The target is a bacterial protein containing a T6SS transcription factor RovC-like DNA-binding domain.

Target sequence: MSLSGAPSKDTSLVSPSNSLPIKDVAPSEPHVTEYDREHITIYLRLLDAAEDKASWEEAAQIVLGIDPAREPERARRAHETHLARARWLSAKGYRDLLREG

Starting nanobody, numbered sequentially along the chain: QVQLQESGGGLVQPGGSLRLSCAASGFGNPLARYSWVRQAPGEGREWVSSIIGIDGSTYYADSVKGRFTIARDNVKNTLYLLMDSLKSDDTAVYYCAKGFFEGPDSLEVDYWGQGTQVTVSS

Computed backbone of the complex, before any changes:
């Protein structure tokens, strides 16, 4: 995964959404929410991690910042729901983003 | 594992051609925008071209339209910039970049490559 020892990408041009807390459960609304807009980079990175065949533990730790050894239930649920949301965005929700709204 | 890594730069005469390559995992991410950005000595970064993950749409800066072609090969996980009819003004370090699909000419990116030098004429 590109987060593990490569030149850091987390400090460059990434949106300040990295300073915003991640909910334990991603939205499930049928439209893009403000939370989704604030966390777009998380969804992008989760899709990359899935394509790279990263484990849910790696993705939760590296992308979501949740330690699966200390908080396994929280990490698993956060990863599962945010990845599902990212997939919904790529299949359907992206249309809201193209309309700016 | 694979980071954005450019190659194919070099010294070329005016009117010449080069093909830049950028190796990376994840060119199949539908939420991504894949871009080439260049920086001439003493200048700011200038967007050159983008391709959008969701639909494959391509976009070009006016300064390169008709001369440059962006392409991706999802099987080889490679982004290309085919540069024809090169001019001295094209001399720059060329960066591969990956960001969110919003704003095809945006310089807001999640990942930058290391850059590859293109020098037109000597």
């Amino acid at each position: 995964m590109s987060l593990s020892g490569a030149p850091s990408k987390d400090t460059s041009l990434v949106s300040p959404s990295n300073s915003l807390p991640i909910k334990d459960v991603a939205p499930s609304e049928p439209h893009v929410t403000e939370y989704d807009r604030e966390h777009i980079t998380i969804y992008l990175r989760l899709l990359d991690a899935a394509e790279d065949k990263a484990s849910w533990e790696e993705a939760a730790q590296i992308v979501l910042g949740i330690d699966p050894a200390r908080e396994p239930e929280r990490a698993r649920r956060a990863h599962e729901t945010h990845l599902a949301r990212a997939r919904w965005l790529s299949a359907k929700g992206y249309r809201d983003l193209l309309r700016e709204g | 594992q694979v980071q954005l890594q450019e190659s194919g730069g070099g010294l070329v005469q005016p009117g010449g051609s080069l093909r830049l390559s950028c190796a990376a995992s994840g060119f199949g991410n539908p939420l991504a925008r894949y871009s080439w950005v260049r920086q001439a000595p003493g200048e700011g970064r200038e967007w050159v071209s983008s391709i959008i993950g969701i639909d494959g749409s391509t976009y070009y800066a006016d300064s390169v339209k008709g001369r440059f072609t962006i392409a991706r090969d999802n099987v080889k996980n490679t982004l290309y910039l085919l540069m024809d009819s090169l001019k001295s003004d094209d001399t720059a370090v060329y960066y591969c970049a990956k960001g969110f699909f919003e704003g095809p000419d945006s310089l807001e990116v999640d990942y930058w490559g290391q850059g590859t030098q293109v020098t037109v004429s000597s």

All structures and effects on binding described here come from computation, not from measurement.

Trial 1 makes the replacement F100M in the binder's CDR3 loop, where Phe100 rests against target Ile40 and Leu97. The result is a predicted loss relative to the starting design. The variant cannot be placed reliably on the target, so its contacts are unknown. In this setting, a flexible methionine may cover the two nonpolar side chains less well than a broad, rigid ring.

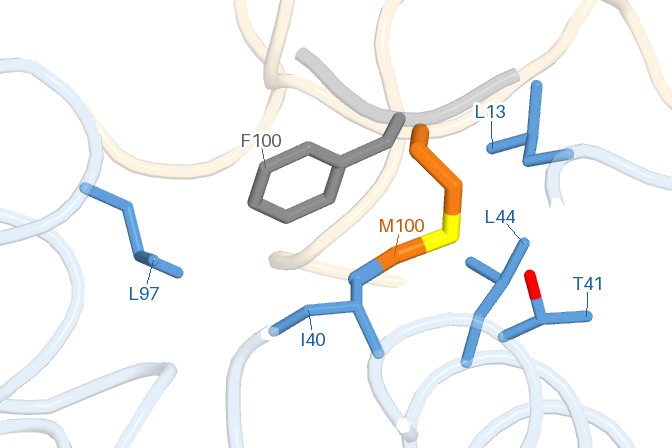
F100M with target Leu13, Ile40, Thr41, Leu44 and Leu97, showing the old side chain in gray, the new one in orange and the target's residues in blue. Only one of the repeated predictions is pictured each time, with dashes for its possible hydrogen bonds; the description keeps to bonds found in a majority of the models.

Trial 2 tests F101Y at the next position, whose ring lies against target Tyr94, Leu97 and Leu98. This is predicted to weaken binding, and no dependable pose emerges. Tyrosine adds only a hydroxyl, which suggests that this largely hydrophobic patch lacks either the room or a hydrogen-bond partner for it.

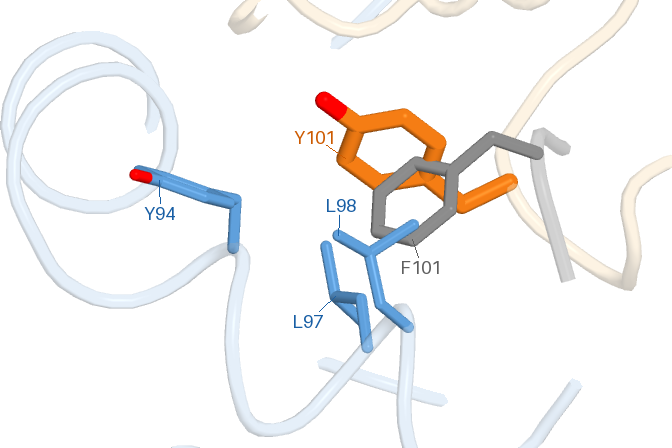
F101Y with target Tyr94, Leu97 and Leu98.

Trial 3 introduces P30L in CDR1, where the proline touches target Ser90. A large predicted loss follows, leaving the starting design as the running best. The binding geometry becomes uncertain. Proline restricts the backbone, so its value may lie in shaping the loop as much as in its own contact.

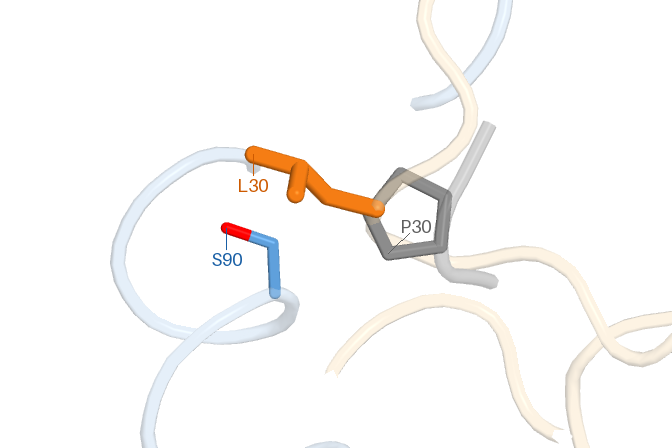
P30L beside target Ser90.

In trial 4, G103Y replaces a CDR3 glycine that has no consistent contact with the target. It is predicted to improve binding and is carried forward in the running best. The nanobody shifts on the target, but Tyr103 makes no lasting contact either, so contacts do not explain the gain. One possibility is that giving up a flexible glycine steadies the loop.

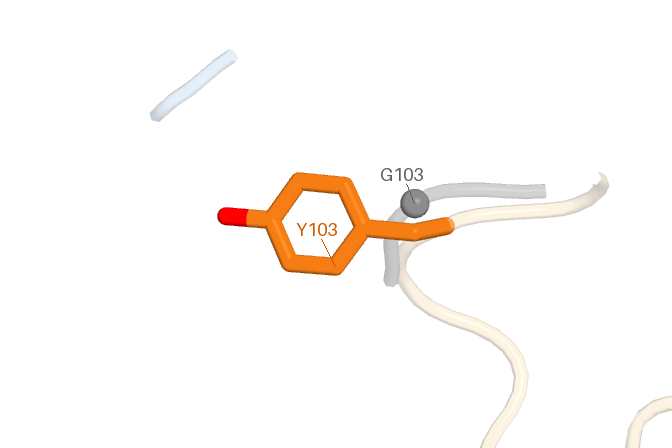
G103Y, with no target residue near enough to be drawn.

Trial 5 combines A32S+V109F. Binder Ala32 in CDR1 only grazes target Leu44, while Val109 in CDR3 has no regular partner on the target. The pair is predicted to impair binding severely, with no trustworthy pose to inspect. Either added polarity near Leu44 or added bulk in CDR3 could be responsible, and this trial cannot separate them.

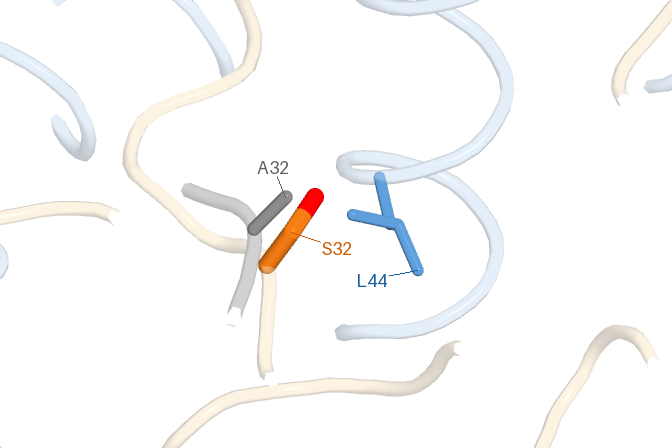
The A32S replacement beside target Leu44.

Trial 6 pairs P30L+A32S. In the running best, Pro30 touches target Leu47 and Ser90, and Ala32 sits at the edge of target Leu44. The predicted loss is large, and the variant finds no well-defined position. P30L was already costly alone in the starting design, so a disturbed CDR1 is plausible, though the serine's share is unclear.

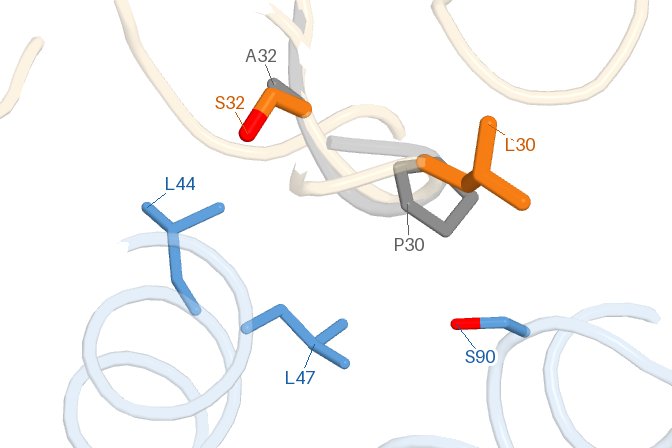
P30L+A32S laid onto the earlier design's pose, with target Leu44, Leu47 and Ser90.

Trial 7 applies F100M to the design carrying Tyr103, in which Phe100 still meets target Ile40 and Leu97. Binding is predicted to weaken sharply. The methionine's contacts cannot be assigned, but the ring again seems to suit this patch better when the neighboring residues stay as they are.

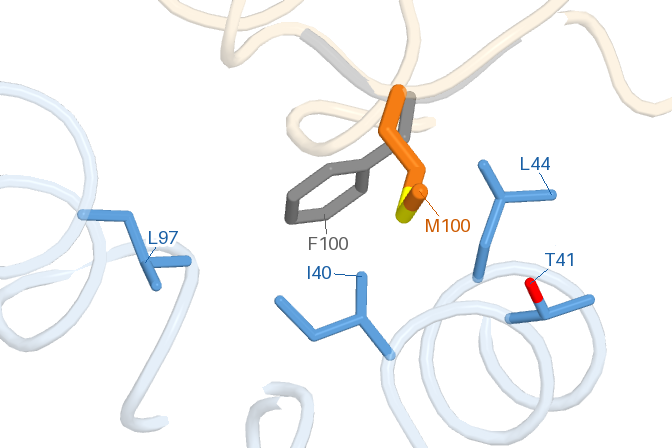
F100M with target Ile40, Thr41, Leu44 and Leu97.

Trial 8 takes A32S alone, changing the alanine that brushes target Leu44. This gives a large predicted loss and no reliable pose. The serine could therefore be enough to account for trials 5 and 6, and the effect of V109F remains unknown. A hydroxyl may be poorly accommodated beside the leucine, or it may disturb packing within the nanobody. Even a residue with little target contact can be sensitive to a small change.

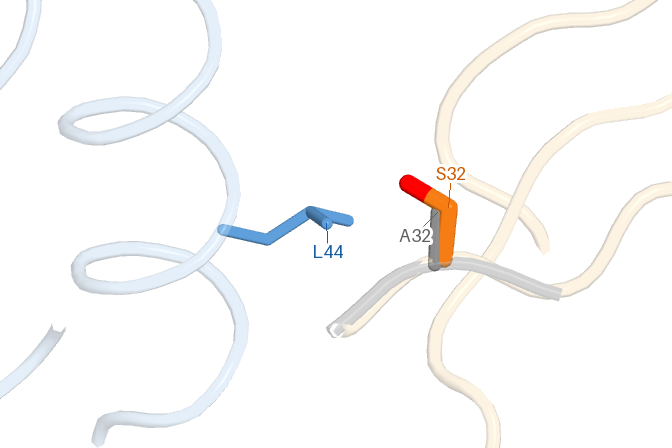
A32S with target Leu44.

Trial 9 makes N29H in CDR1. Asn29 hydrogen-bonds to target Asp48 and to the backbone of target Leu44, while leaning on target Leu47. The replacement is predicted to impair binding greatly, and the complex has no clear arrangement. Histidine can form hydrogen bonds too, but its larger ring probably cannot reproduce the geometry of the compact amide.

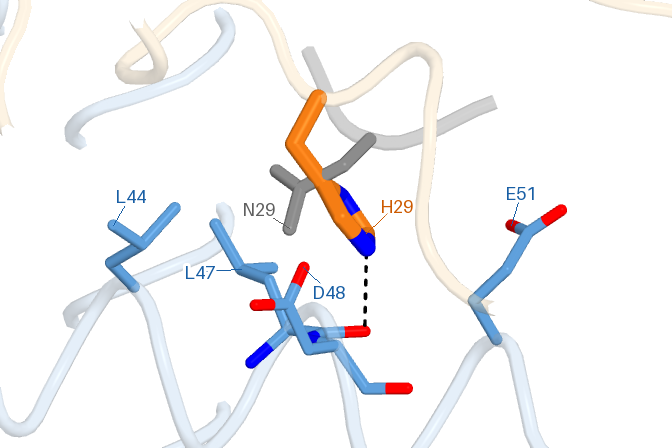
N29H with target Leu44, Leu47, Asp48 and Glu51.

Trial 10 brings G28N+P30N into the same loop. The backbone of Gly28 hydrogen-bonds to target Glu51, and Pro30 lies against target Leu47 and Ser90. Together the replacements give a predicted loss. In the shifted pose, Asn28 only skims Glu51, Asn30 hydrogen-bonds to the backbone of Ser90, and binder Ile54 loses its contact with that serine. The new bond apparently does not repay what is given up. Glycine and proline both have unusual backbone preferences, so either replacement could have reshaped the loop.

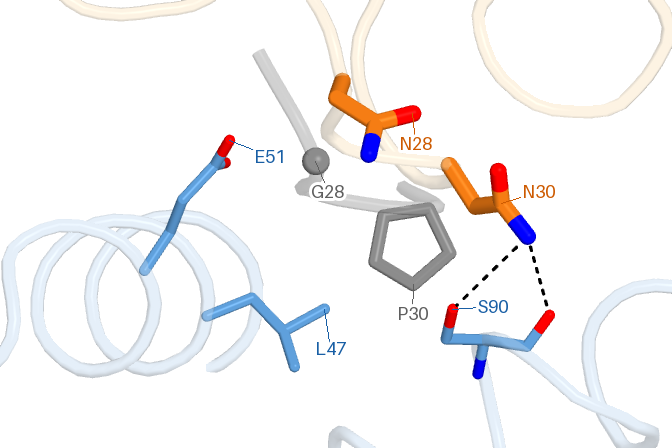
G28N+P30N with target Leu47, Glu51 and Ser90.

Trial 11 makes G53L in CDR2, at a glycine without a persistent target contact. The outcome is a predicted gain, and Leu53 joins Tyr103 in the running best. The pose moves, yet the leucine finds no stable partner on the target. Its benefit is presumably indirect, perhaps through the positioning of neighboring Ile54, but the contacts do not establish a cause.

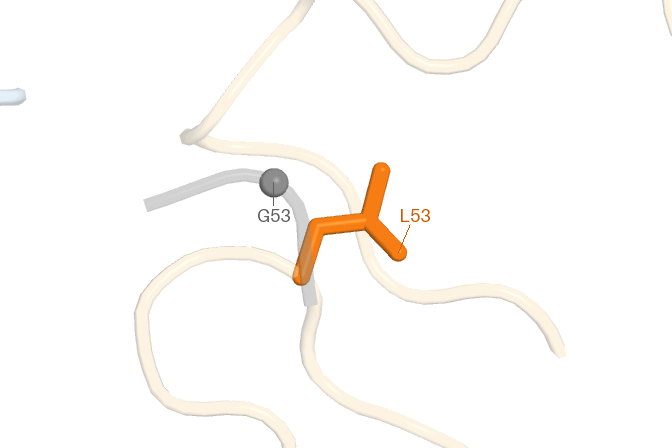
G53L, with no target residue close enough to show.

Trial 12 combines F100M+E102L in CDR3. Phe100 now contacts target Ile40, Leu89 and Leu97, while Glu102 forms a salt bridge with target Arg37 and also touches Leu97. The pair is predicted to strengthen binding, and both replacements enter the running best. The nanobody settles differently, with Met100 and Leu102 both against Ile40, which binder Phe101 now reaches as well.

A hydrophobic cluster around Ile40 may outweigh the lost salt bridge and the other contacts given up. F100M alone was a predicted loss twice, so its effect may depend on its surroundings, or Leu102 may be offsetting its cost. E102L is not tested alone, and the credit belongs to the pair.

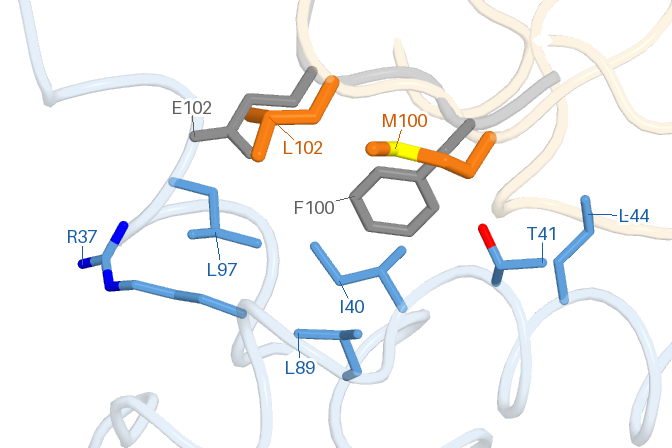
F100M+E102L with target Arg37, Ile40, Thr41, Leu44, Leu89 and Leu97.

Trial 13 tests F101V, replacing a ring that now spans target Ile40, Tyr94, Leu97 and Leu98. It is predicted to weaken binding substantially. Valine retains only Leu97, the pose shifts, and binder Leu31 comes away from target Ser90. A short, branched side chain seems unable to bridge this surface. Taken with F101Y, the result suggests that the position needs both reach and a nonpolar tip.

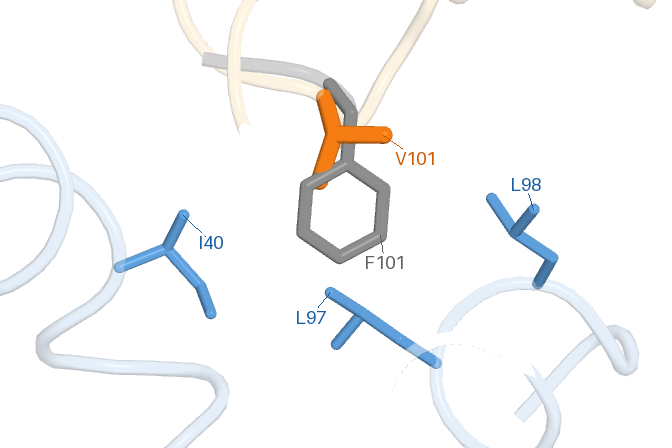
F101V with target Ile40, Leu97 and Leu98, the old binder laid onto the new pose.

In trial 14, I54L changes the CDR2 residue that sits against target Ser90 and Tyr94. A predicted loss results. Leu54 keeps the contact with Tyr94 but no longer meets Ser90. Because the two side chains are isomers, shape is the likely cause: isoleucine branches closer to the backbone, which may let it touch both partners.

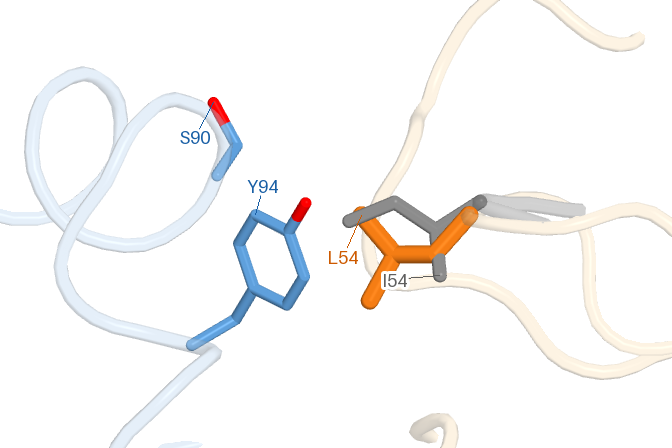
I54L with target Ser90 and Tyr94, the old binder laid onto the new pose.

Trial 15 introduces G99F at a CDR3 glycine that lightly touches target Leu44. The predicted loss is large, and no convincing pose remains. There is probably too little room for a ring, or the loop needs a backbone conformation that glycine allows. The predicted gains from replacing Gly53 and Gly103 do not extend to this glycine at the target surface.

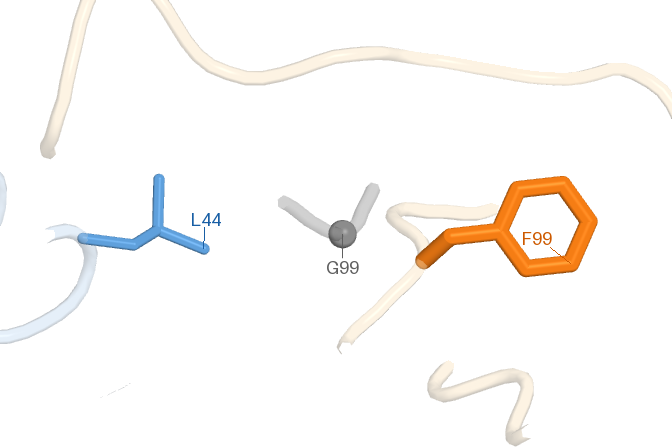
G99F laid onto the earlier design's pose, with target Leu44.

Trial 16 makes N29V+L102I. Asn29 hydrogen-bonds to target Asp48 and the Leu44 backbone and nestles against Leu44 and Leu47, while binder Leu102 contacts target Ile40. The combination is predicted to impair binding severely, and its contacts cannot be read with confidence. Valine cannot make the amide's hydrogen bonds, an explanation consistent with N29H, but altered branching at position 102 may also contribute.

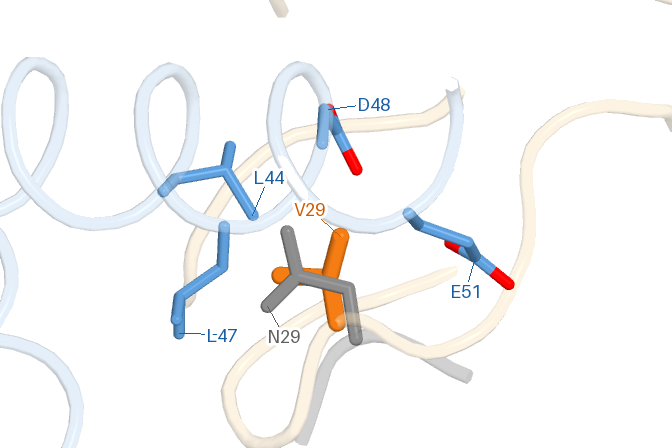
N29V laid onto the earlier design's pose, with target Leu44, Leu47, Asp48 and Glu51.

The best design overall comes from trial 12 and carries G53L+F100M+E102L+G103Y. It shows a large predicted gain over the starting nanobody, and its interface is modelled with confidence.

Final sequence: QVQLQESGGGLVQPGGSLRLSCAASGFGNPLARYSWVRQAPGEGREWVSSIILIDGSTYYADSVKGRFTIARDNVKNTLYLLMDSLKSDDTAVYYCAKGMFLYPDSLEVDYWGQGTQVTVSS

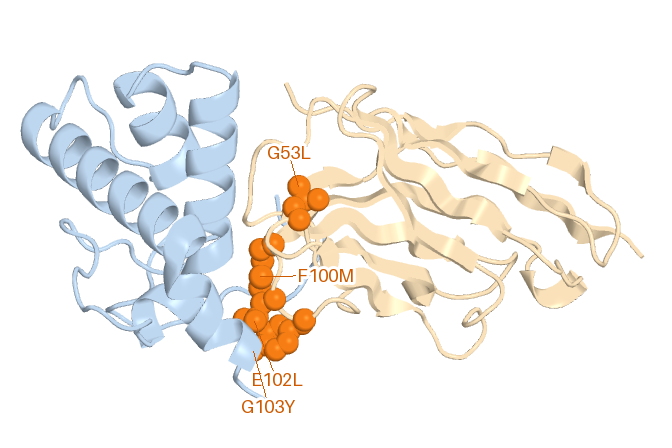
The whole final complex, with the target in pale blue, the binder in pale orange and the side chains that differ from the start as orange spheres.

The predictions favor a binder that covers the hydrophobic face of the target's helices while pairing with the charged residues beside it. In CDR1, that means keeping Gly28 for its backbone hydrogen bond to target Glu51, and Asn29 for its bonds to target Asp48 and the Leu44 backbone. The loop also fares best with a rigid Pro30 against target Ser90 and a small, nonpolar Ala32. Binder Leu31, which is never varied, spreads across target Tyr43, Leu44, Leu47, Leu89 and Ser90.

In CDR3, the predictions favor phenylalanine at 101, bridging target Ile40, Tyr94, Leu97 and Leu98, with Met100 and Leu102 together flanking it on Ile40. In CDR2, isoleucine at 54 suits target Ser90 and Tyr94. Leu53 and Tyr103 are preferred to glycine despite having no steady target contact. Binder Lys98 and Asp110 form salt bridges with target Asp48 and Arg45, respectively, and binder Tyr111 hydrogen-bonds to Asp48, though no trial tests these positions.

The predictions argue against bulk at binder position 99, a hydroxyl at 32 or 101, a short side chain at 101, leucine at 30 or 54, methionine at 100 as a lone replacement, and giving up the amide at 29.